Student: The target is a DNA-binding MarR family transcriptional regulator from Rudaeicoccus suwonensis: MATMVTPESAAASRDEAAAHVTPRLLYTVKQLELAVRAAITQIVEPHDLTVTQYTALSVLARPRPQTVSDLARHSFVRAQSMSEVIGSLEERKLVRRRRYPQDRKRIYIELTAKGAKLLASLEDDMNGLEDAVFGGLTSSQRRRMSQWLGDARSKAEHLHT
The starting design is a 63-residue minibinder: PSFMARQFLKYYNLFKRKHGKTKKGKKILKKMKKEFKKALKIKDDEEQVDKLQSLIYYLGDYL

In silico complex, binder last:
Amino acid sequence: MATMVTPESAAASRDEAAAHVTPRLLYTVKQLELAVRAAITQIVEPHDLTVTQYTALSVLARPRPQTVSDLARHSFVRAQSMSEVIGSLEERKLVRRRRYPQDRKRIYIELTAKGAKLLASLEDDMNGLEDAVFGGLTSSQRRRMSQWLGDARSKAEHLHT
Amino acid sequence: PSFMARQFLKYYNLFKRKHGKTKKGKKILKKMKKEFKKALKIKDDEEQVDKLQSLIYYLGDYL
Repeated sequence: MATMVTPESAAASRDEAAAHVTPRLLYTVKQLELAVRAAITQIVEPHDLTVTQYTALSVLARPRPQTVSDLARHSFVRAQSMSEVIGSLEERKLVRRRRYPQDRKRIYIELTAKGAKLLASLEDDMNGLEDAVFGGLTSSQRRRMSQWLGDARSKAEHLHT
Repeated sequence: PSFMARQFLKYYNLFKRKHGKTKKGKKILKKMKKEFKKALKIKDDEEQVDKLQSLIYYLGDYL
């Protein structure tokens, strides 16, 4: 069905839409991630780390055992790409592979003492970045935002299962 | 404190907020505090990290 919009009506409608359009939250999140990734790159490059390597190390500090597949999922890369990342981190002795008696078929990746020390050395710069980006928010606002973003991430992750 | 010790304390406190009022939770907190003190006495860095990581995973099962 063809629209019955006059040139003047169409122009006015487009102008009103532009005046009231807010960016989709998905777009806003994408732009924030790109900006933060650039900042993290500057922090980690002096330590001979990529953002993906740093991300893998930081995820390994979580209270759950991680396989290569788990790390790949958290970093939004293919498992083969993450296997290469883990290989390079292992060569630098920043991570190690481990099996547990209750789950002998799975190989988990863990921080070494050297890996933990590297994360510690980056901690002040990462906290500074967090404060530079979110310091205008109260603690309550940061907690609420963390909850909103965490819930959205969980829902988005389930879209592919 | 070391990075891994700070990570343990972070998750210990989160566990305490979530489960600290229950009888089971109080029992786990007492055990974890005891094990944490033992871990801090381990002189070998890799052994200490390994012990702290296992305690963090234990807490993680309840988070």
How does it sit?

Tutor: Every structure and outcome here comes from computation, not measurement. On binder helix 1, F3 nestles against target A61, A116, L119 and A120, while R6 pairs with target E123. Helix 3 runs from target A113, beside binder E46 and V49, to the target's P63–P65 loop, beside binder I56, Y57 and G60.

Student: Which way does Y57K/G60A shift affinity?

Tutor: Sharply downward, by prediction, with no reliable placement of the binder. Y57 covers target P63, R64, P65 and Y100 and hydrogen-bonds to E110, while G60's backbone bonds to target R64. Either change could be responsible.

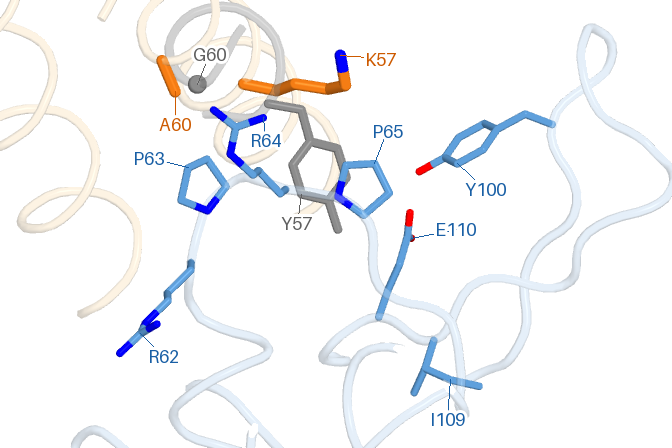
Y57K/G60A near target P63, R64, P65 and E110, with old side chains gray, new ones orange and target residues blue. Throughout, dashed lines are the polar contacts of just the one model drawn; only those that persist from model to model count as bonds in the text.

Student: Does binding drop with F3K?

Tutor: Yes, the predicted drop is steep, and the pose becomes uncertain. Lysine probably brings an unwelcome charge into the nonpolar patch that the ring covers.

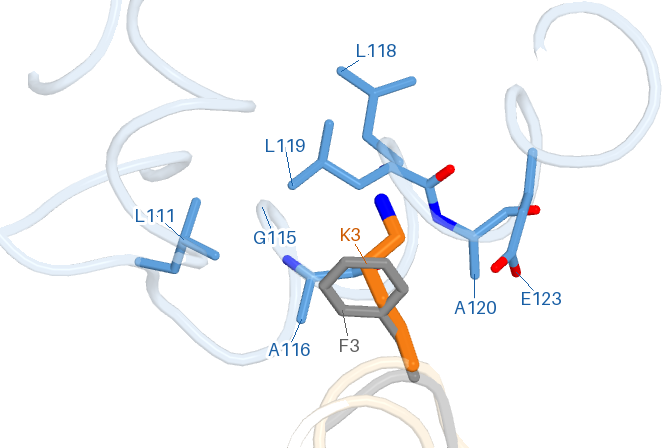
F3K overlaid on the earlier pose, near target A116, L119 and A120.

Student: Would R6K/V49I make a poorer binder?

Tutor: Yes, a much poorer one is predicted. K6 keeps the salt bridge to target E123 and I49 still touches target A113, but binder M4 loses target A116. That hardly explains so large a fall, and neither change can be singled out.

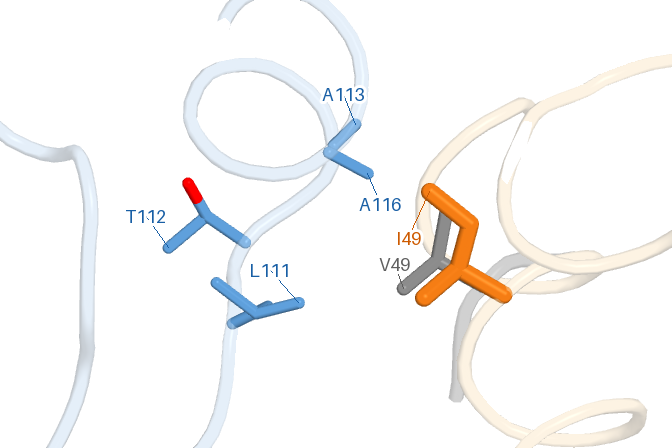
V49I beside target T112, A113 and A116.

Student: What happens to binding with Y57I?

Tutor: It likely falls a long way. Isoleucine keeps only target P65, giving up P63, R64, Y100 and the E110 hydrogen bond. Being hydrophobic seems insufficient without the ring's reach.

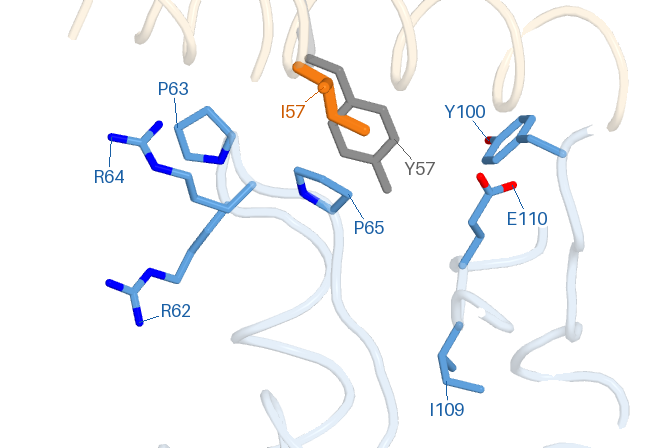
Y57I near target P63, R64, P65, Y100 and E110.

Student: Where does R6H/E46F move affinity?

Tutor: Far down, in the prediction, leaving no dependable pose. R6 pairs with target E123, while E46 pairs with target R96, lies against T112 and A113, and bonds to A113's backbone. Both salt bridges are at stake, so blame is unclear.

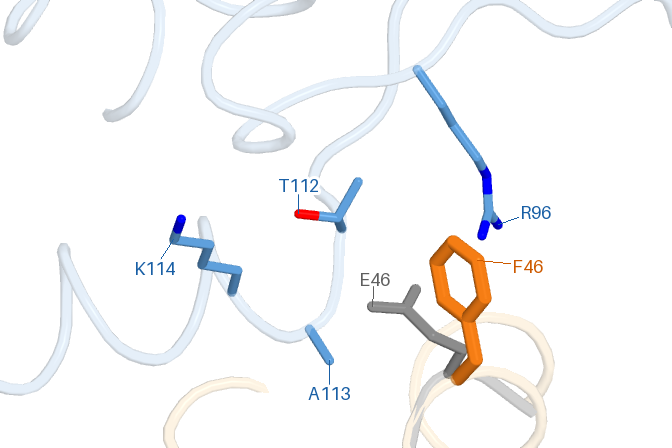
E46F overlaid on the earlier pose, near target R96, T112 and A113.

Student: Does Q7L weaken binding?

Tutor: No, predicted binding climbs, and this becomes the baseline. Glutamine hydrogen-bonds to the backbone of target A61. Leucine packs against that residue instead, and binder Y11 takes over the backbone bond. The interface plausibly gains nonpolar contact without sacrificing a polar one.

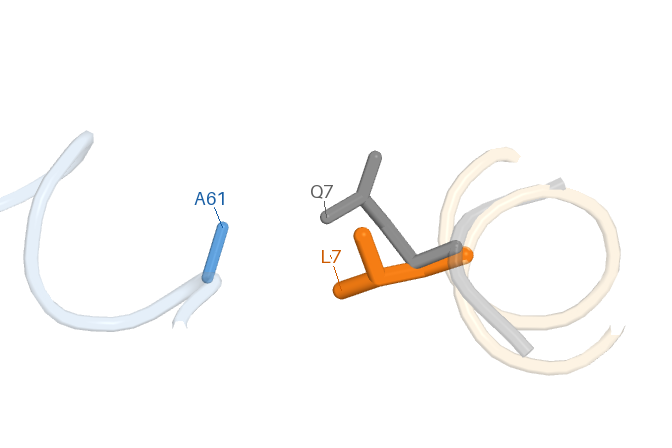
Q7L beside target A61.

Student: Suppose E46H were added. Is the binder worse?

Tutor: Yes, far worse by prediction, and it finds no convincing position. In this baseline, E46 rests on target T112 and A113 and bonds to A113's backbone. A rigid ring may be unable to reproduce that fit.

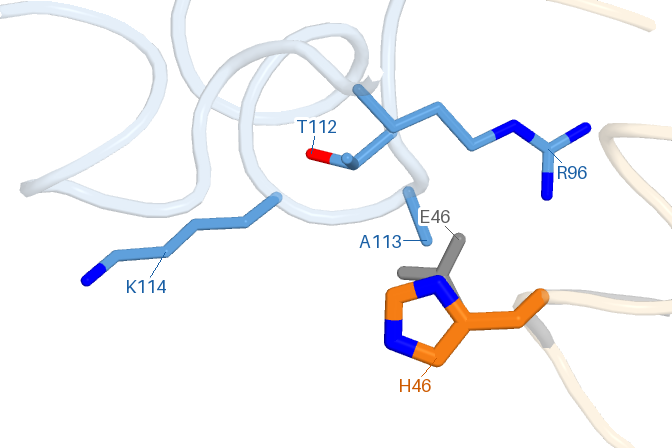
E46H overlaid on the earlier pose, near target T112 and A113.

Student: What does L7K/D45N do to binding?

Tutor: It likely drops heavily. Lysine only grazes target A61, where leucine packs, and binder Y11 loses its bond there. Residue 45 just brushes target A113 either way. That points toward L7K, though the changes are not separated.

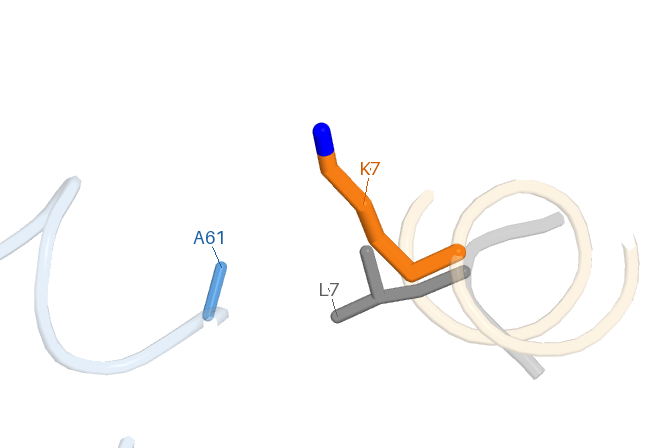
L7K beside target A61.

Student: In which direction does F3L/E46A take affinity?

Tutor: Steeply downward, as modelled, with no trustworthy pose. Leucine offers less surface to F3's patch, which in this baseline includes target E123, and alanine lacks E46's polar reach toward target A113. Either loss might suffice.

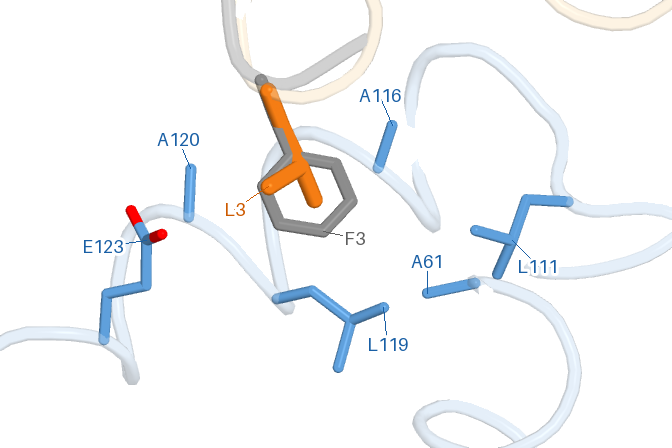
F3L overlaid on the earlier pose, near target A61, A116, L119 and A120.

Student: Does binding fall with Y57E?

Tutor: Yes, it is predicted to plunge, and the placement is unreliable. Glutamate removes the ring from the target's proline-rich loop and would probably put a negative charge near target E110.

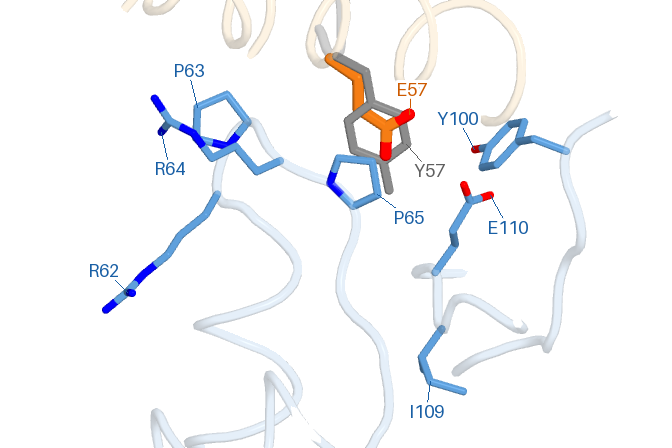
Y57E overlaid on the earlier pose, near target P63, P65 and E110.

Student: Would F3Q leave a weaker binder?

Tutor: Yes, a far weaker one is expected, again without a settled pose. Glutamine is neutral, so charge alone seems not to explain F3K. The target's alanines and L119 apparently favor a large nonpolar face.

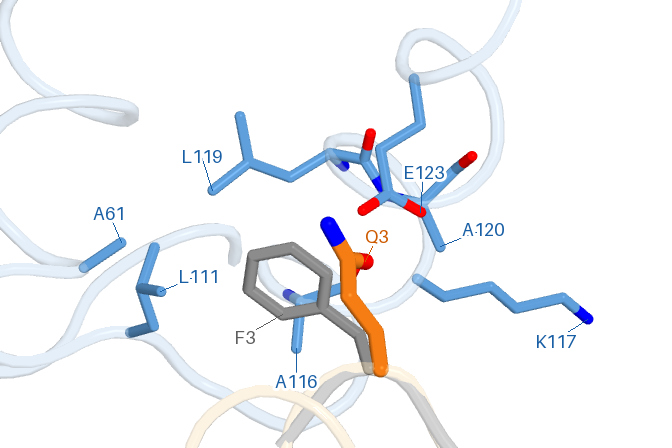
F3Q overlaid on the earlier pose, near target A61, A116, L119 and A120.

Student: What happens with P1L/E46Q?

Tutor: Binding likely goes up, and both changes join the baseline. Neither residue at binder position 1 holds a contact. Q46 keeps target T112 and the A113 backbone bond, so that bond needs no negative charge. Packing is lost between Q46 and target A113, F3 and target E123, and Y57 and target Y100, leaving the gain unexplained.

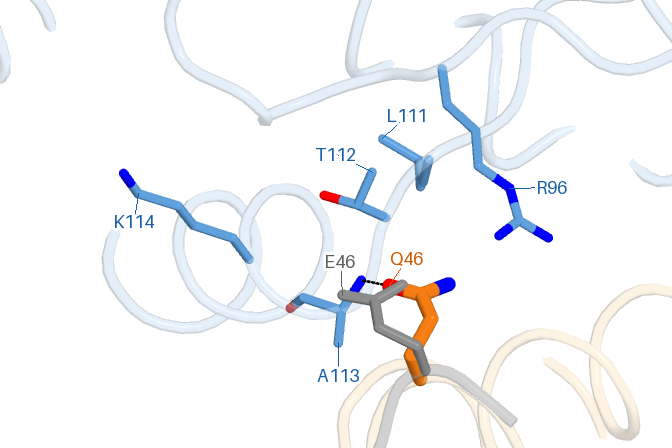
E46Q beside target T112 and A113.

Student: Which way does G60A alone push affinity?

Tutor: Far downward, the prediction says, with the pose in doubt. Glycine's backbone bonds to target R64, and even a methyl group may obstruct that close approach. This change could account for the Y57K/G60A result by itself.

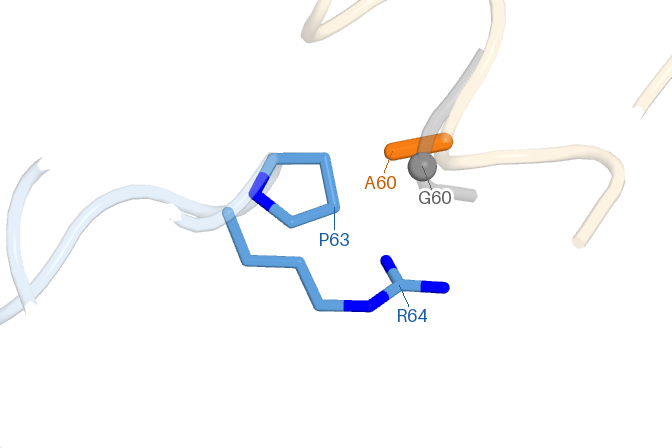
G60A near target P63 and R64.

Student: Does F15V reduce binding?

Tutor: No, predicted binding holds about steady, and the baseline keeps F15. Neither side chain at this helix 1 position has lasting contact with the target. Binder Y57 gains packing against target E110, without evident benefit.

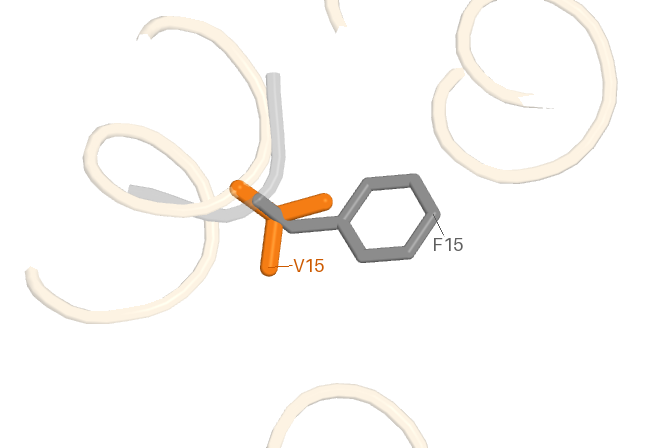
F15V, with no target residue near enough to be drawn.

Student: Would the binder be poorer with R6M?

Tutor: Yes, poorer by prediction, though less drastically than in the other losses. Methionine is long but uncharged, and the salt bridge to target E123 disappears with nothing replacing it. That pairing appears useful.

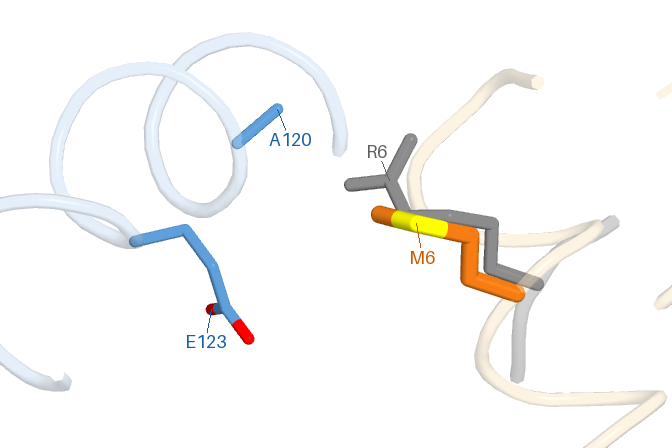
R6M near target A120 and E123.

Student: What becomes of binding with L14E/Q53R?

Tutor: It likely rises, and both changes are kept. Binder residue 14 stays clear of the target. Q53 only skims target L60 and E110, whereas R53 packs against E110, forms a salt bridge with it and bonds to target L111's backbone. Binder Q46 also regains packing on target A113. These gains plausibly outweigh R53's closeness to the positive target R96 and R98 and the loss of Y57's bond to E110, although Q53R is never tried alone.

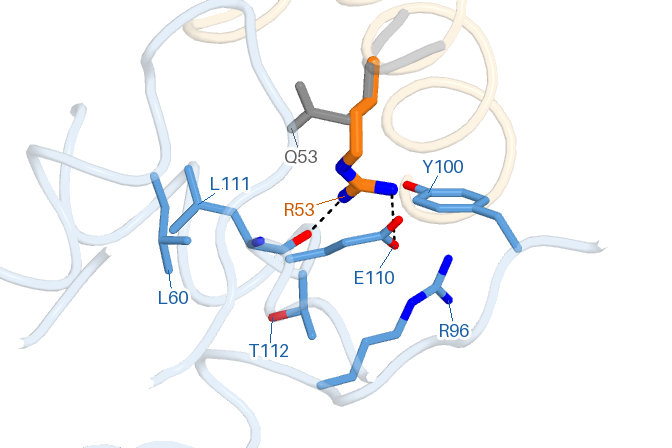
Q53R near target R96, E110 and L111.

Student: Which design is best overall?

Tutor: The one carrying P1L/Q7L/L14E/E46Q/Q53R, predicted to bind far better than the start, with a confidently modelled interface: LSFMARLFLKYYNEFKRKHGKTKKGKKILKKMKKEFKKALKIKDDQEQVDKLRSLIYYLGDYL

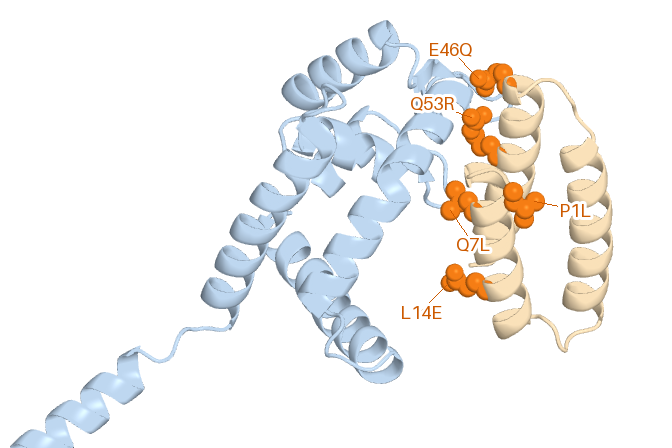
The final complex, with the target pale blue, the binder pale orange and side chains that differ from the start as orange spheres.

Student: So what does this target want from a binder?

Tutor: The predictions favor two aromatic anchors: F3 on the target's nonpolar patch around A116 and L119, and Y57 across its P63–P65 loop, with tiny G60 beside target R64. They favor leucine at binder position 7 against target A61, with Y11 supplying the backbone bond, and arginine at 6 facing target E123. Position 46 suits glutamine or glutamate, which can bond to target A113's backbone. Arginine at 53 looks well matched to target E110, though that evidence comes from a paired change.

They disfavor polar replacements for F3, smaller or charged ones for Y57, histidine at 46, alanine at 60 and losing the charge at 6. Even conservative changes deserve caution, since R6K/V49I keeps both of its own contacts and still fares much worse.